The target is profilin from Entamoeba.

Target sequence: MSVIWEEPIYRFVVGPHKGNGGAICGNDGGVWGRSETLDISFEEARACSRIFYHPTTALPFSLSGVSFEVKSISEDETVNWITAKSPKYKCGCTLVETGTGYVIGYYDSPITEEENLKATLQLARHVTERGY

Starting nanobody, numbered sequentially along the chain: QVQLQESGGGLVQAGDSLRLSCTTSGSTSSIYAVGWFRQAPGEEREFGASINIYGGTNYADSVKGRFTISRDNAKNTVYLQMNSLKAEDTAVYYCAATRNVFTRIEEFYKYWGQGTQVTVSS

Here is the predicted structure of the unmutated complex.
Amino acid sequence: MSVIWEEPIYRFVVGPHKGNGGAICGNDGGVWGRSETLDISFEEARACSRIFYHPTTALPFSLSGVSFEVKSISEDETVNWITAKSPKYKCGCTLVETGTGYVIGYYDSPITEEENLKATLQLARHVTERGY
Amino acid sequence: QVQLQESGGGLVQAGDSLRLSCTTSGSTSSIYAVGWFRQAPGEEREFGASINIYGGTNYADSVKGRFTISRDNAKNTVYLQMNSLKAEDTAVYYCAATRNVFTRIEEFYKYWGQGTQVTVSS
């Protein structure tokens, strides 16, 4: 994992306590960086990228084998994002599209969906501003 | 290798308080969280509480408001303060450690203590 990809995850998501873990991924299933605590397989990362290409089929996905269901699919003028929840464990995540991939913020109580969404959007903006 | 040792269990009456301790030793630098699980006779082991390296805590609904998890890093010890104990809290209490963010999921806890018995008589 490259320090260039791991440092922003800690700076925007984990360090400010707006997420317990995070990742920066390419659309091909490449995990470019992640917090040490969030393990994501190639197949999981590739499946997550497909949600942005097939938004009408909001299929469930997994992180570390933990199942998540898409709660919302949203966009503004500049970015697409997804919020999701694990129905079994009541934890959540935010996926935000970038120019060449997407970023993930993961959270559990007491961190809120709104806090995690804001932080994950900031991470995605950082990645996009660097040309990715 | 990480070793965990529970202490502080015993027999108490309903309404009493008890504090459990979990001391960690060994190669602890990769541990993300310590959690407490409990197993009542004839039941599956269940999550009770966890504390991560950032001080963030989580509780099962059944203990929230009555149990408090805390950490003393100087002593490498995690405490579970159990107040307003009920007969249904009777169980073997285990501390465990995980490297993973999914702190409520027993299967991600790689290192386990031997357990300490807590018995709450009515």
């Amino acid at each position: 994992m490259s320090v260039i990809w791991e440092e922003p995850i800690y700076r925007f998501v984990v360090g400010p306590h707006k997420g317990n873990g995070g990742a920066i991924c390419g659309n091909d299933g490449g995990v470019w960086g992640r917090s040490e605590t969030l393990d994501i397989s190639f197949e999981e990362a590739r499946a997550c990228s497909r949600i942005f290409y097939h938004p009408t089929t909001a299929l469930p996905f997994s992180l570390s084998g933990v199942s998540f269901e898409v709660k919302s699919i949203s966009e503004d003028e500049t970015v697409n994002w997804i919020t999701a929840k694990s129905p079994k464990y009541k934890c959540g995540c935010t996926l935000v599209e970038t120019g060449t991939g997407y970023v993930i913020g993961y959270y559990d109580s007491p961190i809120t969906e709104e806090e995690n969404l804001k932080a994950t959007l900031q991470l995605a903006r950082h990645v996009t501003e660097r040309g990715y | 290798q990480v070793q965990l040792q529970e202490s502080g269990g015993g027999l108490v009456q309903a309404g009493d308080s008890l504090r459990l301790s979990c001391t960690t030793s060994g190669s602890t630098s990769s541990i993300y969280a310590v959690g407490w699980f409990r197993q009542a006779p004839g039941e599956e082991r269940e999550f009770g509480a966890s504390i991560n390296i950032y001080g963030g805590t989580n509780y099962a609904d059944s203990v929230k408001g009555r149990f408090t998890i805390s950490r003393d890093n100087a002593k490498n010890t995690v405490y579970l303060q159990m107040n307003s104990l009920k007969a249904e809290d009777t169980a073997v209490y285990y501390c465990a450690a995980t490297r993973n963010v999914f702190t409520r999921i027993e299967e991600f806890y790689k290192y386990w203590g031997q357990g300490t018995q807590v018995t709450v008589s009515s």

Nothing here is measured in an assay; all structures and binding outcomes are computational, predicted by a model.

Trial 1 changes the binder's arginine 104 to glutamate. In the starting design, the first incumbent, this CDR3 arginine forms a salt bridge with profilin's Asp108. The calculation disfavors the replacement, and the variant has no reliable pose. Reversing the charge probably turns an attraction into a repulsion, at least with the loop arranged as it is here.

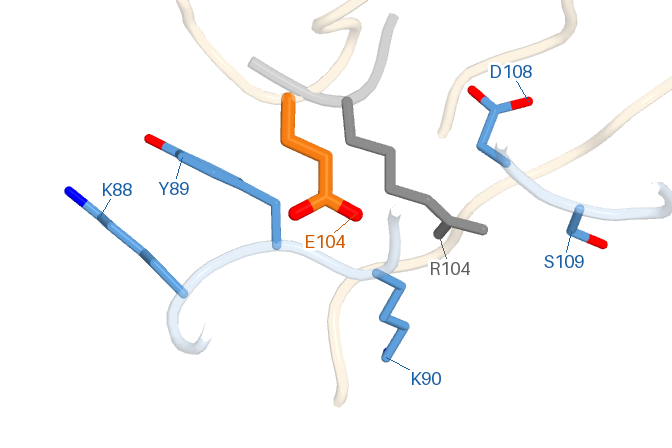
Arginine 104 to glutamate near profilin's Lys90 and Asp108, with the old side chain gray, the new one orange and target residues blue. Dashes in these pictures mark polar contacts in a single prediction; the discussion ignores those that don't recur across predictions.

Trial 2 combines tyrosine 32 to aspartate, phenylalanine 102 to leucine and phenylalanine 108 to tyrosine. Tyr32, in CDR1, hydrogen-bonds to the target's Asn20 and rests on its Thr37. In CDR3, Phe102 sits among profilin's Leu38, Leu63, Ser64, Val66, Phe68 and Tyr106, while Phe108 lies against Ser64 and Val66. The variant is predicted to bind more weakly. Its placement is uncertain; leucine may underfill the largely hydrophobic pocket, but any of the replacements could be responsible.

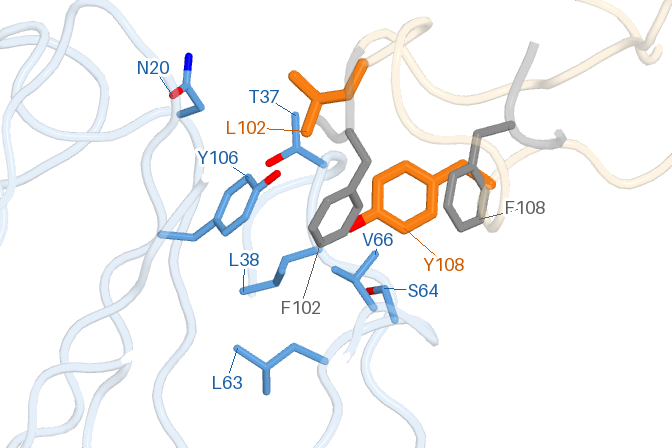
Phenylalanine 102 to leucine and phenylalanine 108 to tyrosine, with the target's Leu63, Ser64, Val66 and Tyr106.

Trial 3 changes phenylalanine 102 to isoleucine, arginine 104 to methionine and isoleucine 105 to phenylalanine. The old residues respectively fill the pocket, pair with profilin's Asp108 and touch its Tyr89. The modelled interaction gets weaker, and no dependable complex emerges. Losing both the pocket's aromatic ring and the salt bridge is a plausible cause.

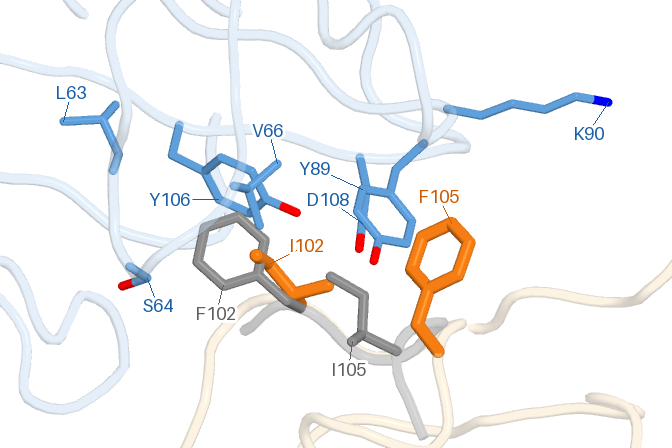
Phenylalanine 102 to isoleucine and isoleucine 105 to phenylalanine, beside profilin's Val66, Tyr89 and Tyr106.

Trial 4 pairs tyrosine 54 to arginine with isoleucine 105 to leucine. Tyr54, in CDR2, leans on the target's Val14 and His17, and Ile105 on its Tyr89. Together the replacements are expected to hurt. The model cannot place the variant with confidence, so the reason is open, though a positive charge may sit poorly near profilin's His17 and Lys18.

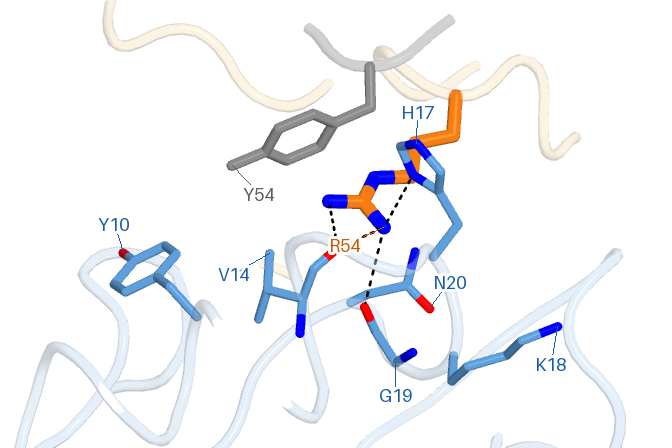
Tyrosine 54 to arginine, with the target's Val14, His17 and Lys18.

Trial 5 tests asparagine 58 to glutamate and phenylalanine 108 to valine. Asn58, in CDR2, hydrogen-bonds to the backbone of profilin's Ser109, and Phe108 covers its Ser64 and Val66. This pair is disfavored by the calculation and leaves the pose in doubt. Glutamate cannot donate a hydrogen bond as an amide can, and it may bring negative charge too near the target's Asp108. The smaller valine could also contribute.

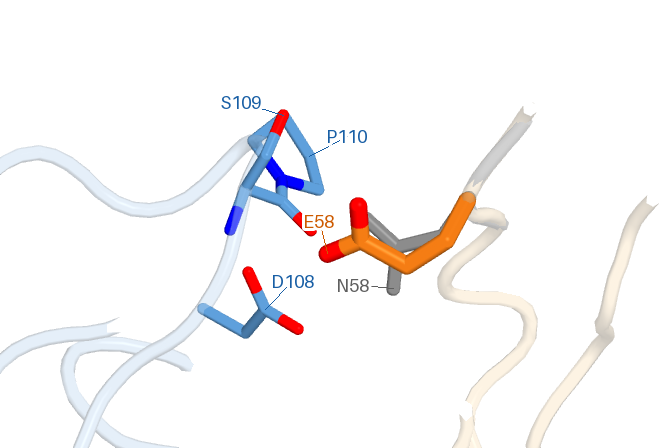
Asparagine 58 to glutamate, laid onto the earlier design's pose beside profilin's Asp108, Ser109 and Pro110.

Trial 6 makes the replacements tyrosine 32 to asparagine, tyrosine 54 to glutamine and phenylalanine 102 to tyrosine. The outgoing rings touch the target's Asn20 and Thr37, its Val14 and His17, and the pocket, respectively. Weaker binding is predicted, with no trustworthy geometry to inspect. Burying a hydroxyl among hydrophobic side chains may be costly, as may shedding the two tyrosine rings.

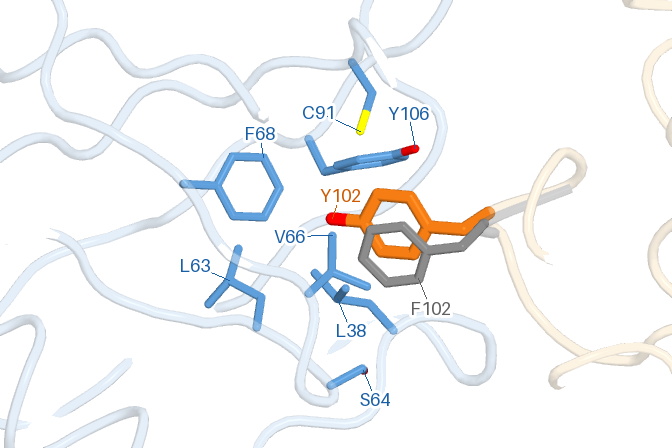
Phenylalanine 102 to tyrosine, laid onto the earlier design's pose among the target's Leu38, Leu63, Phe68 and Tyr106.

Trial 7 changes tyrosine 32 to glutamine and phenylalanine 108 to glutamine, at the contacts with profilin's Asn20 and Thr37 and with its Ser64 and Val66. The modelled interaction weakens and the pose becomes uncertain. Glutamine can hydrogen-bond but may not reproduce the packing of a broad ring. Every variant lacking Tyr32 has fared worse, though always with other replacements present.

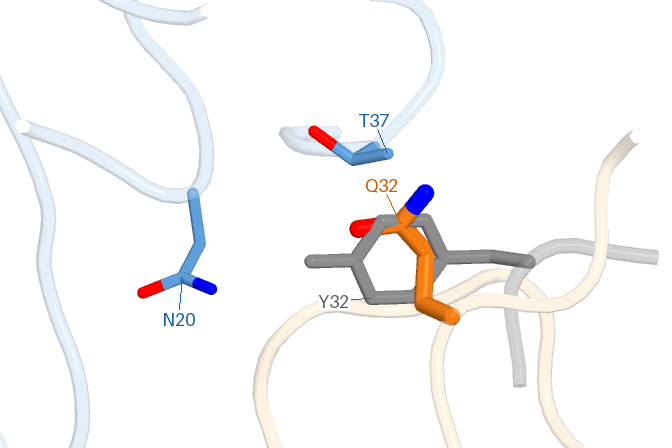
Tyrosine 32 to glutamine, next to profilin's Asn20 and Thr37.

Trial 8 brings together threonine 103 to valine, isoleucine 105 to valine and phenylalanine 108 to lysine. Thr103 only grazes the target's Asp108, Ile105 touches its Tyr89, and Phe108 its Ser64 and Val66. The variant is predicted to bind more tightly and becomes the incumbent. Both valines keep their predecessors' contacts. Lys108 leaves Val66 but lies along Ser64 and hydrogen-bonds to its backbone, which may suit this rim of the pocket better than a ring, although the credit cannot be divided. Meanwhile the binder's Arg104 loses its salt bridge and now rests against profilin's Lys90, a like charge.

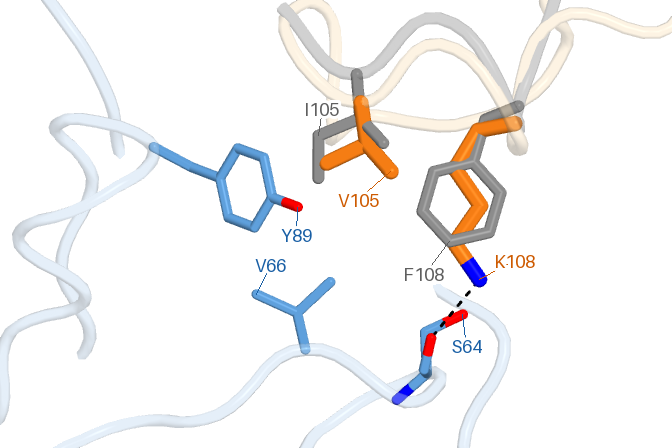
Phenylalanine 108 to lysine and isoleucine 105 to valine, with the target's Ser64, Val66 and Tyr89.

Trial 9 changes tyrosine 54 to aspartate and arginine 104 to glutamate. Tyr54 contacts profilin's Val14 and His17, and Arg104 lies against its Tyr89 and Lys90. The calculation favors the pair, and both are carried forward. Asp54 retains only the His17 contact. Glu104 keeps the arginine's packing and adds a hydrogen bond to the backbone of Lys90, a residue that also gains a hydrogen bond with the backbone of the binder's Tyr59. The contrast with trial 1 probably reflects context: there the glutamate removes a salt bridge, whereas here it relieves a repulsion. Asp54 may share the credit.

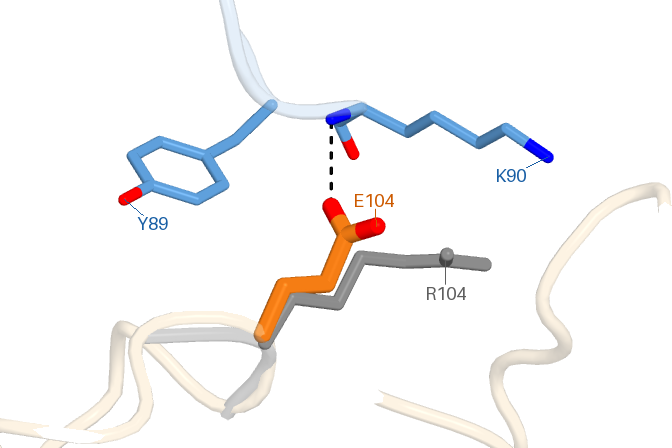
Arginine 104 to glutamate, against profilin's Tyr89 and Lys90.

Trial 10 is a single replacement in CDR3, arginine 99 to aspartate, at a residue that just brushes the target's Thr37. The modelled interaction gets stronger, so Asp99 joins the incumbent. It has only glancing contact with profilin's Glu36 and Thr37, which does not explain the gain. An effect on loop shape or overall charge is possible.

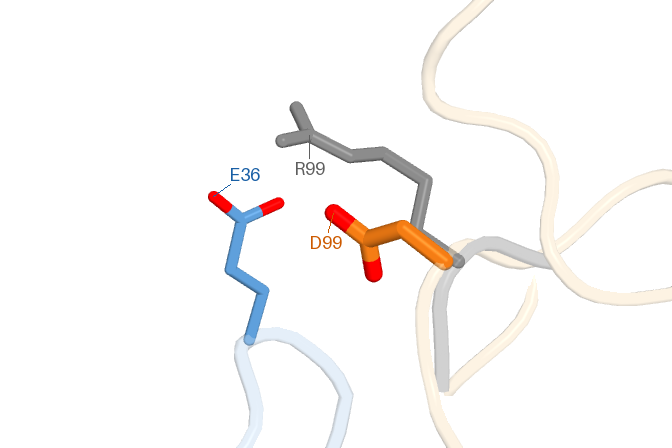
Arginine 99 to aspartate, near the target's Glu36.

Trial 11 tries valine 101 to serine with glutamate 104 to methionine. Val101, in CDR3, nestles against profilin's Asn20, Thr37 and Tyr106, and its backbone hydrogen-bonds to the Thr37 backbone and to Tyr106. Glu104 holds the target's Tyr89 and Lys90. Predicted binding is much weaker, and no convincing pose remains. Serine offers less nonpolar surface and methionine has no side-chain charge, so the loop may lose support on both sides of Phe102.

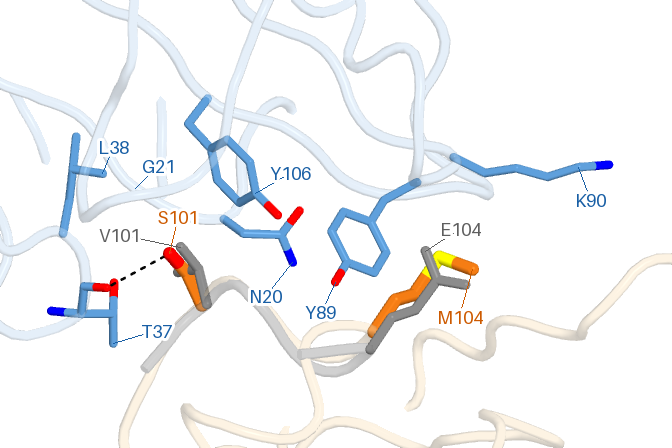
Valine 101 to serine and glutamate 104 to methionine, with profilin's Asn20, Thr37, Tyr89, Lys90 and Tyr106.

Trial 12 changes only glutamate 104 to histidine, again at the contact with the target's Tyr89 and Lys90. The replacement is expected to hurt. His104 touches profilin's Tyr89 and Asp108 but lets go of Lys90, and the backbone hydrogen bonds from the binder's Tyr59 and Val101 to the target's Lys90 and Tyr106 disappear. In this arrangement, glutamate appears to steady contacts beyond its own.

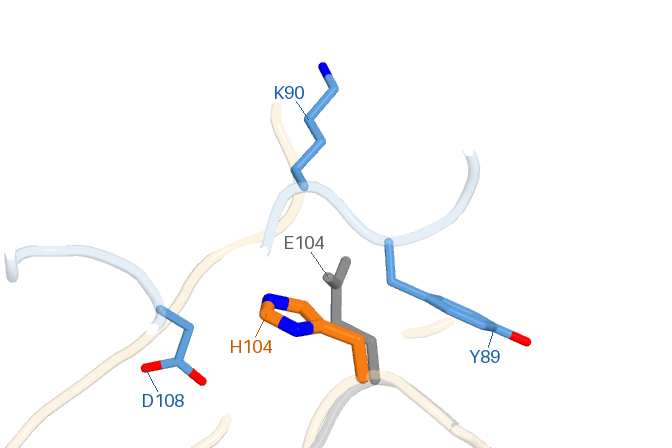
Glutamate 104 to histidine, among the target's Tyr89, Lys90 and Asp108.

Trial 13 combines aspartate 54 to serine, aspartate 99 to asparagine and asparagine 100 to alanine. Asp54 rests on profilin's His17, while Asp99 skims its Glu36 and Thr37, and Asn100 its Thr37 and Ser64. Predicted binding is essentially unchanged, and the incumbent stays. The new side chains all make only faint contact. The binder's Asn58 regains its hydrogen bond to the target's Ser109 backbone, while Phe102 loses a contact with the target's Cys91. Unless opposing effects cancel, these peripheral positions do not seem to need a negative charge.

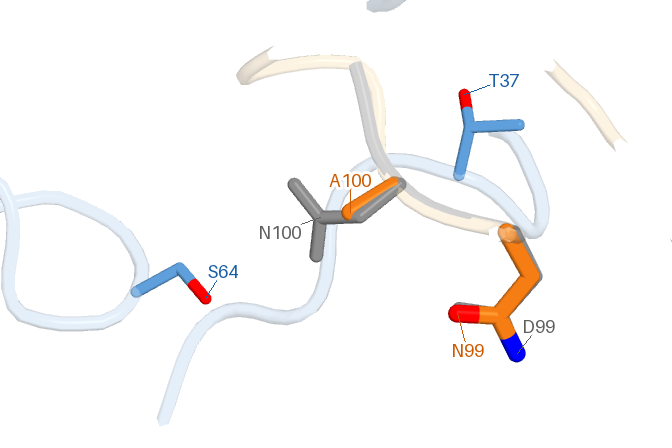
Asparagine 100 to alanine and aspartate 99 to asparagine, near profilin's Thr37 and Ser64.

Trial 14 changes asparagine 52 to lysine and asparagine 100 to threonine. Asn52, in CDR2, scarcely reaches the target's Asn20, and Asn100 is similarly loose at its Thr37 and Ser64. Tighter binding is predicted, making this the new incumbent. Lys52 forms a salt bridge with profilin's Asp108 and a hydrogen bond to the Ser109 backbone, which Asn58 also engages. The binder's Asp54 and Phe102 give up their packing against the target's His17 and Cys91, respectively. Since Thr100 only grazes Thr37, the likelier contributor is the lysine, long enough to reach the acid that Arg104 has left.

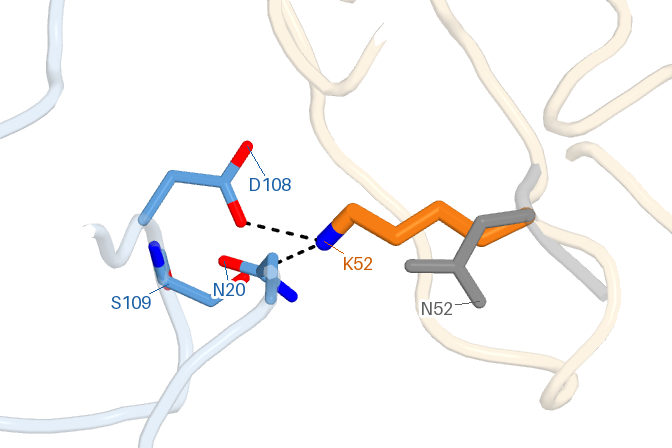
Asparagine 52 to lysine, with the target's Asn20, Asp108 and Ser109.

Trial 15 tests lysine 52 to arginine and aspartate 99 to arginine. Lys52 engages profilin's Asp108 and Ser109, whereas Asp99 hardly touches its Thr37. The calculation strongly disfavors the pair. Arg52 keeps the salt bridge but not the backbone hydrogen bond, Arg99 remains peripheral, and the binder's Glu104 slips off the target's Tyr89. Arginine's broad tip may fit position 52 less well than lysine's compact one, but the variant also undoes the gain of trial 10, so both replacements are suspect.

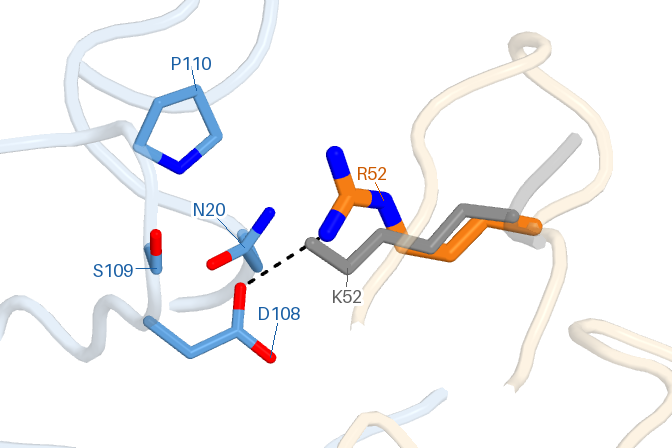
Lysine 52 to arginine, beside profilin's Asp108, Ser109 and Pro110.

Trial 16 changes lysine 52 to isoleucine, valine 101 to glutamate and phenylalanine 102 to tyrosine. The old residues respectively pair with the target's Asp108, fit against its Asn20, Thr37 and Tyr106, and fill the pocket. The modelled interaction gets far weaker, with no reliable placement. Removing a salt bridge while pushing a charge and a hydroxyl into closely packed sites offers several plausible causes.

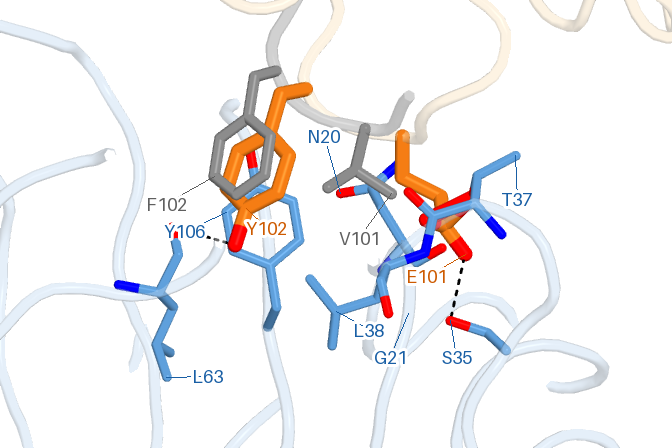
Phenylalanine 102 to tyrosine and valine 101 to glutamate, with the target's Asn20, Thr37, Leu38, Leu63 and Tyr106.

Trial 17 changes aspartate 54 to leucine, where the aspartate now only brushes profilin's His17. This variant is predicted to bind more weakly. Leu54 finds no lasting partner. The binder's Lys52 and Asn58 lose their hydrogen bonds to the target's Ser109, and Phe102 loses contact with the target's Leu63, although Lys108 gains a hydrogen bond to Ser64. A hydrophobic side chain with nothing to cover may unsettle CDR2.

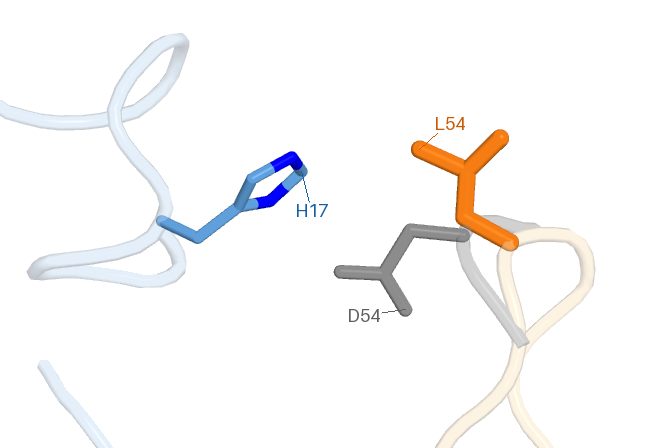
Aspartate 54 to leucine, near profilin's His17.

Trial 18 pairs lysine 52 to valine with valine 105 to tryptophan. Lys52 holds the target's Asp108 and Ser109, and Val105 sits against its Tyr89. The replacements are expected to hurt badly, and the model settles on no clear pose. Valine cannot form the salt bridge, and tryptophan may be too bulky beside Tyr89.

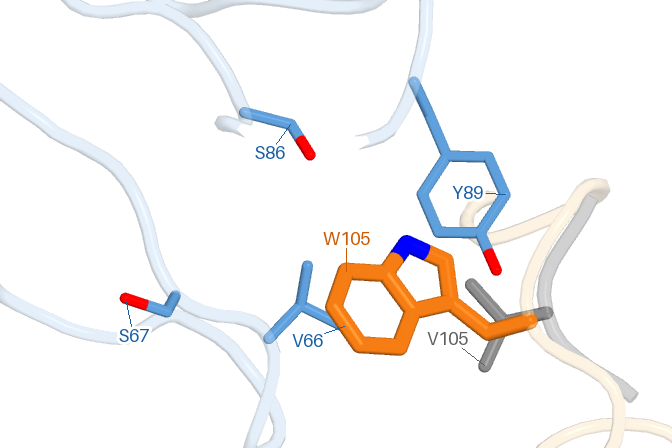
Valine 105 to tryptophan, with the target's Val66, Ser86 and Tyr89.

The best design is the incumbent from trial 14, which carries the replacements of trials 8, 9, 10 and 14. It has a confidently modelled interface and is predicted to bind much more tightly than the starting nanobody.

Final sequence: QVQLQESGGGLVQAGDSLRLSCTTSGSTSSIYAVGWFRQAPGEEREFGASIKIDGGTNYADSVKGRFTISRDNAKNTVYLQMNSLKAEDTAVYYCAATDTVFVEVEEKYKYWGQGTQVTVSS

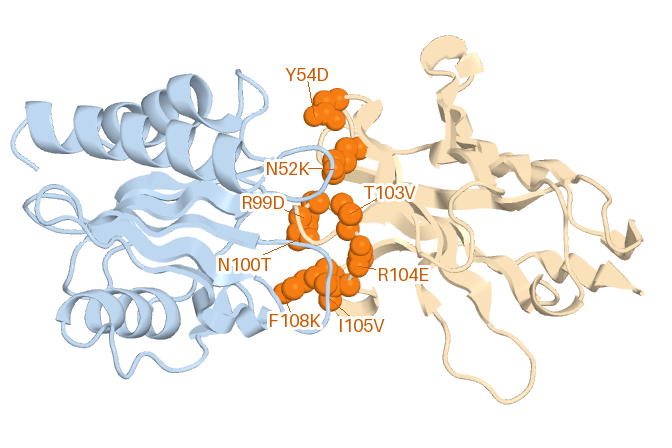
The whole final complex, with profilin pale blue, the nanobody pale orange and side chains that differ from the start as orange spheres.

Against this profilin, the predictions favor a nonpolar CDR3 core: phenylalanine at 102 in the pocket of the target's Leu38, Leu63, Val66, Phe68 and Tyr106, and valine at 101 against its Thr37. The binder's Tyr32 supports this core at the target's Asn20 and Thr37. These residues are only ever replaced in combinations, but every such variant is disfavored.

Around the core, the calculation prefers well-placed polar groups. The binder's Lys52 pairs with profilin's Asp108 and joins Asn58 at the Ser109 backbone, while the binder's Lys108 reaches the backbone of the target's Ser64. Profilin's Tyr89 and Lys90 are met by a compact valine at 105, the Tyr59 backbone, a salt bridge from framework Asp61, and glutamate at 104, which is favored only after the arginine there has shifted toward Lys90. Small polar residues are predicted to suit positions 54 and 99. The predictions argue against leucine at 54, arginine at 99 and histidine at 104 and, less directly, against losing Lys52, adding bulk at 105 or putting polar side chains at 101 and 102.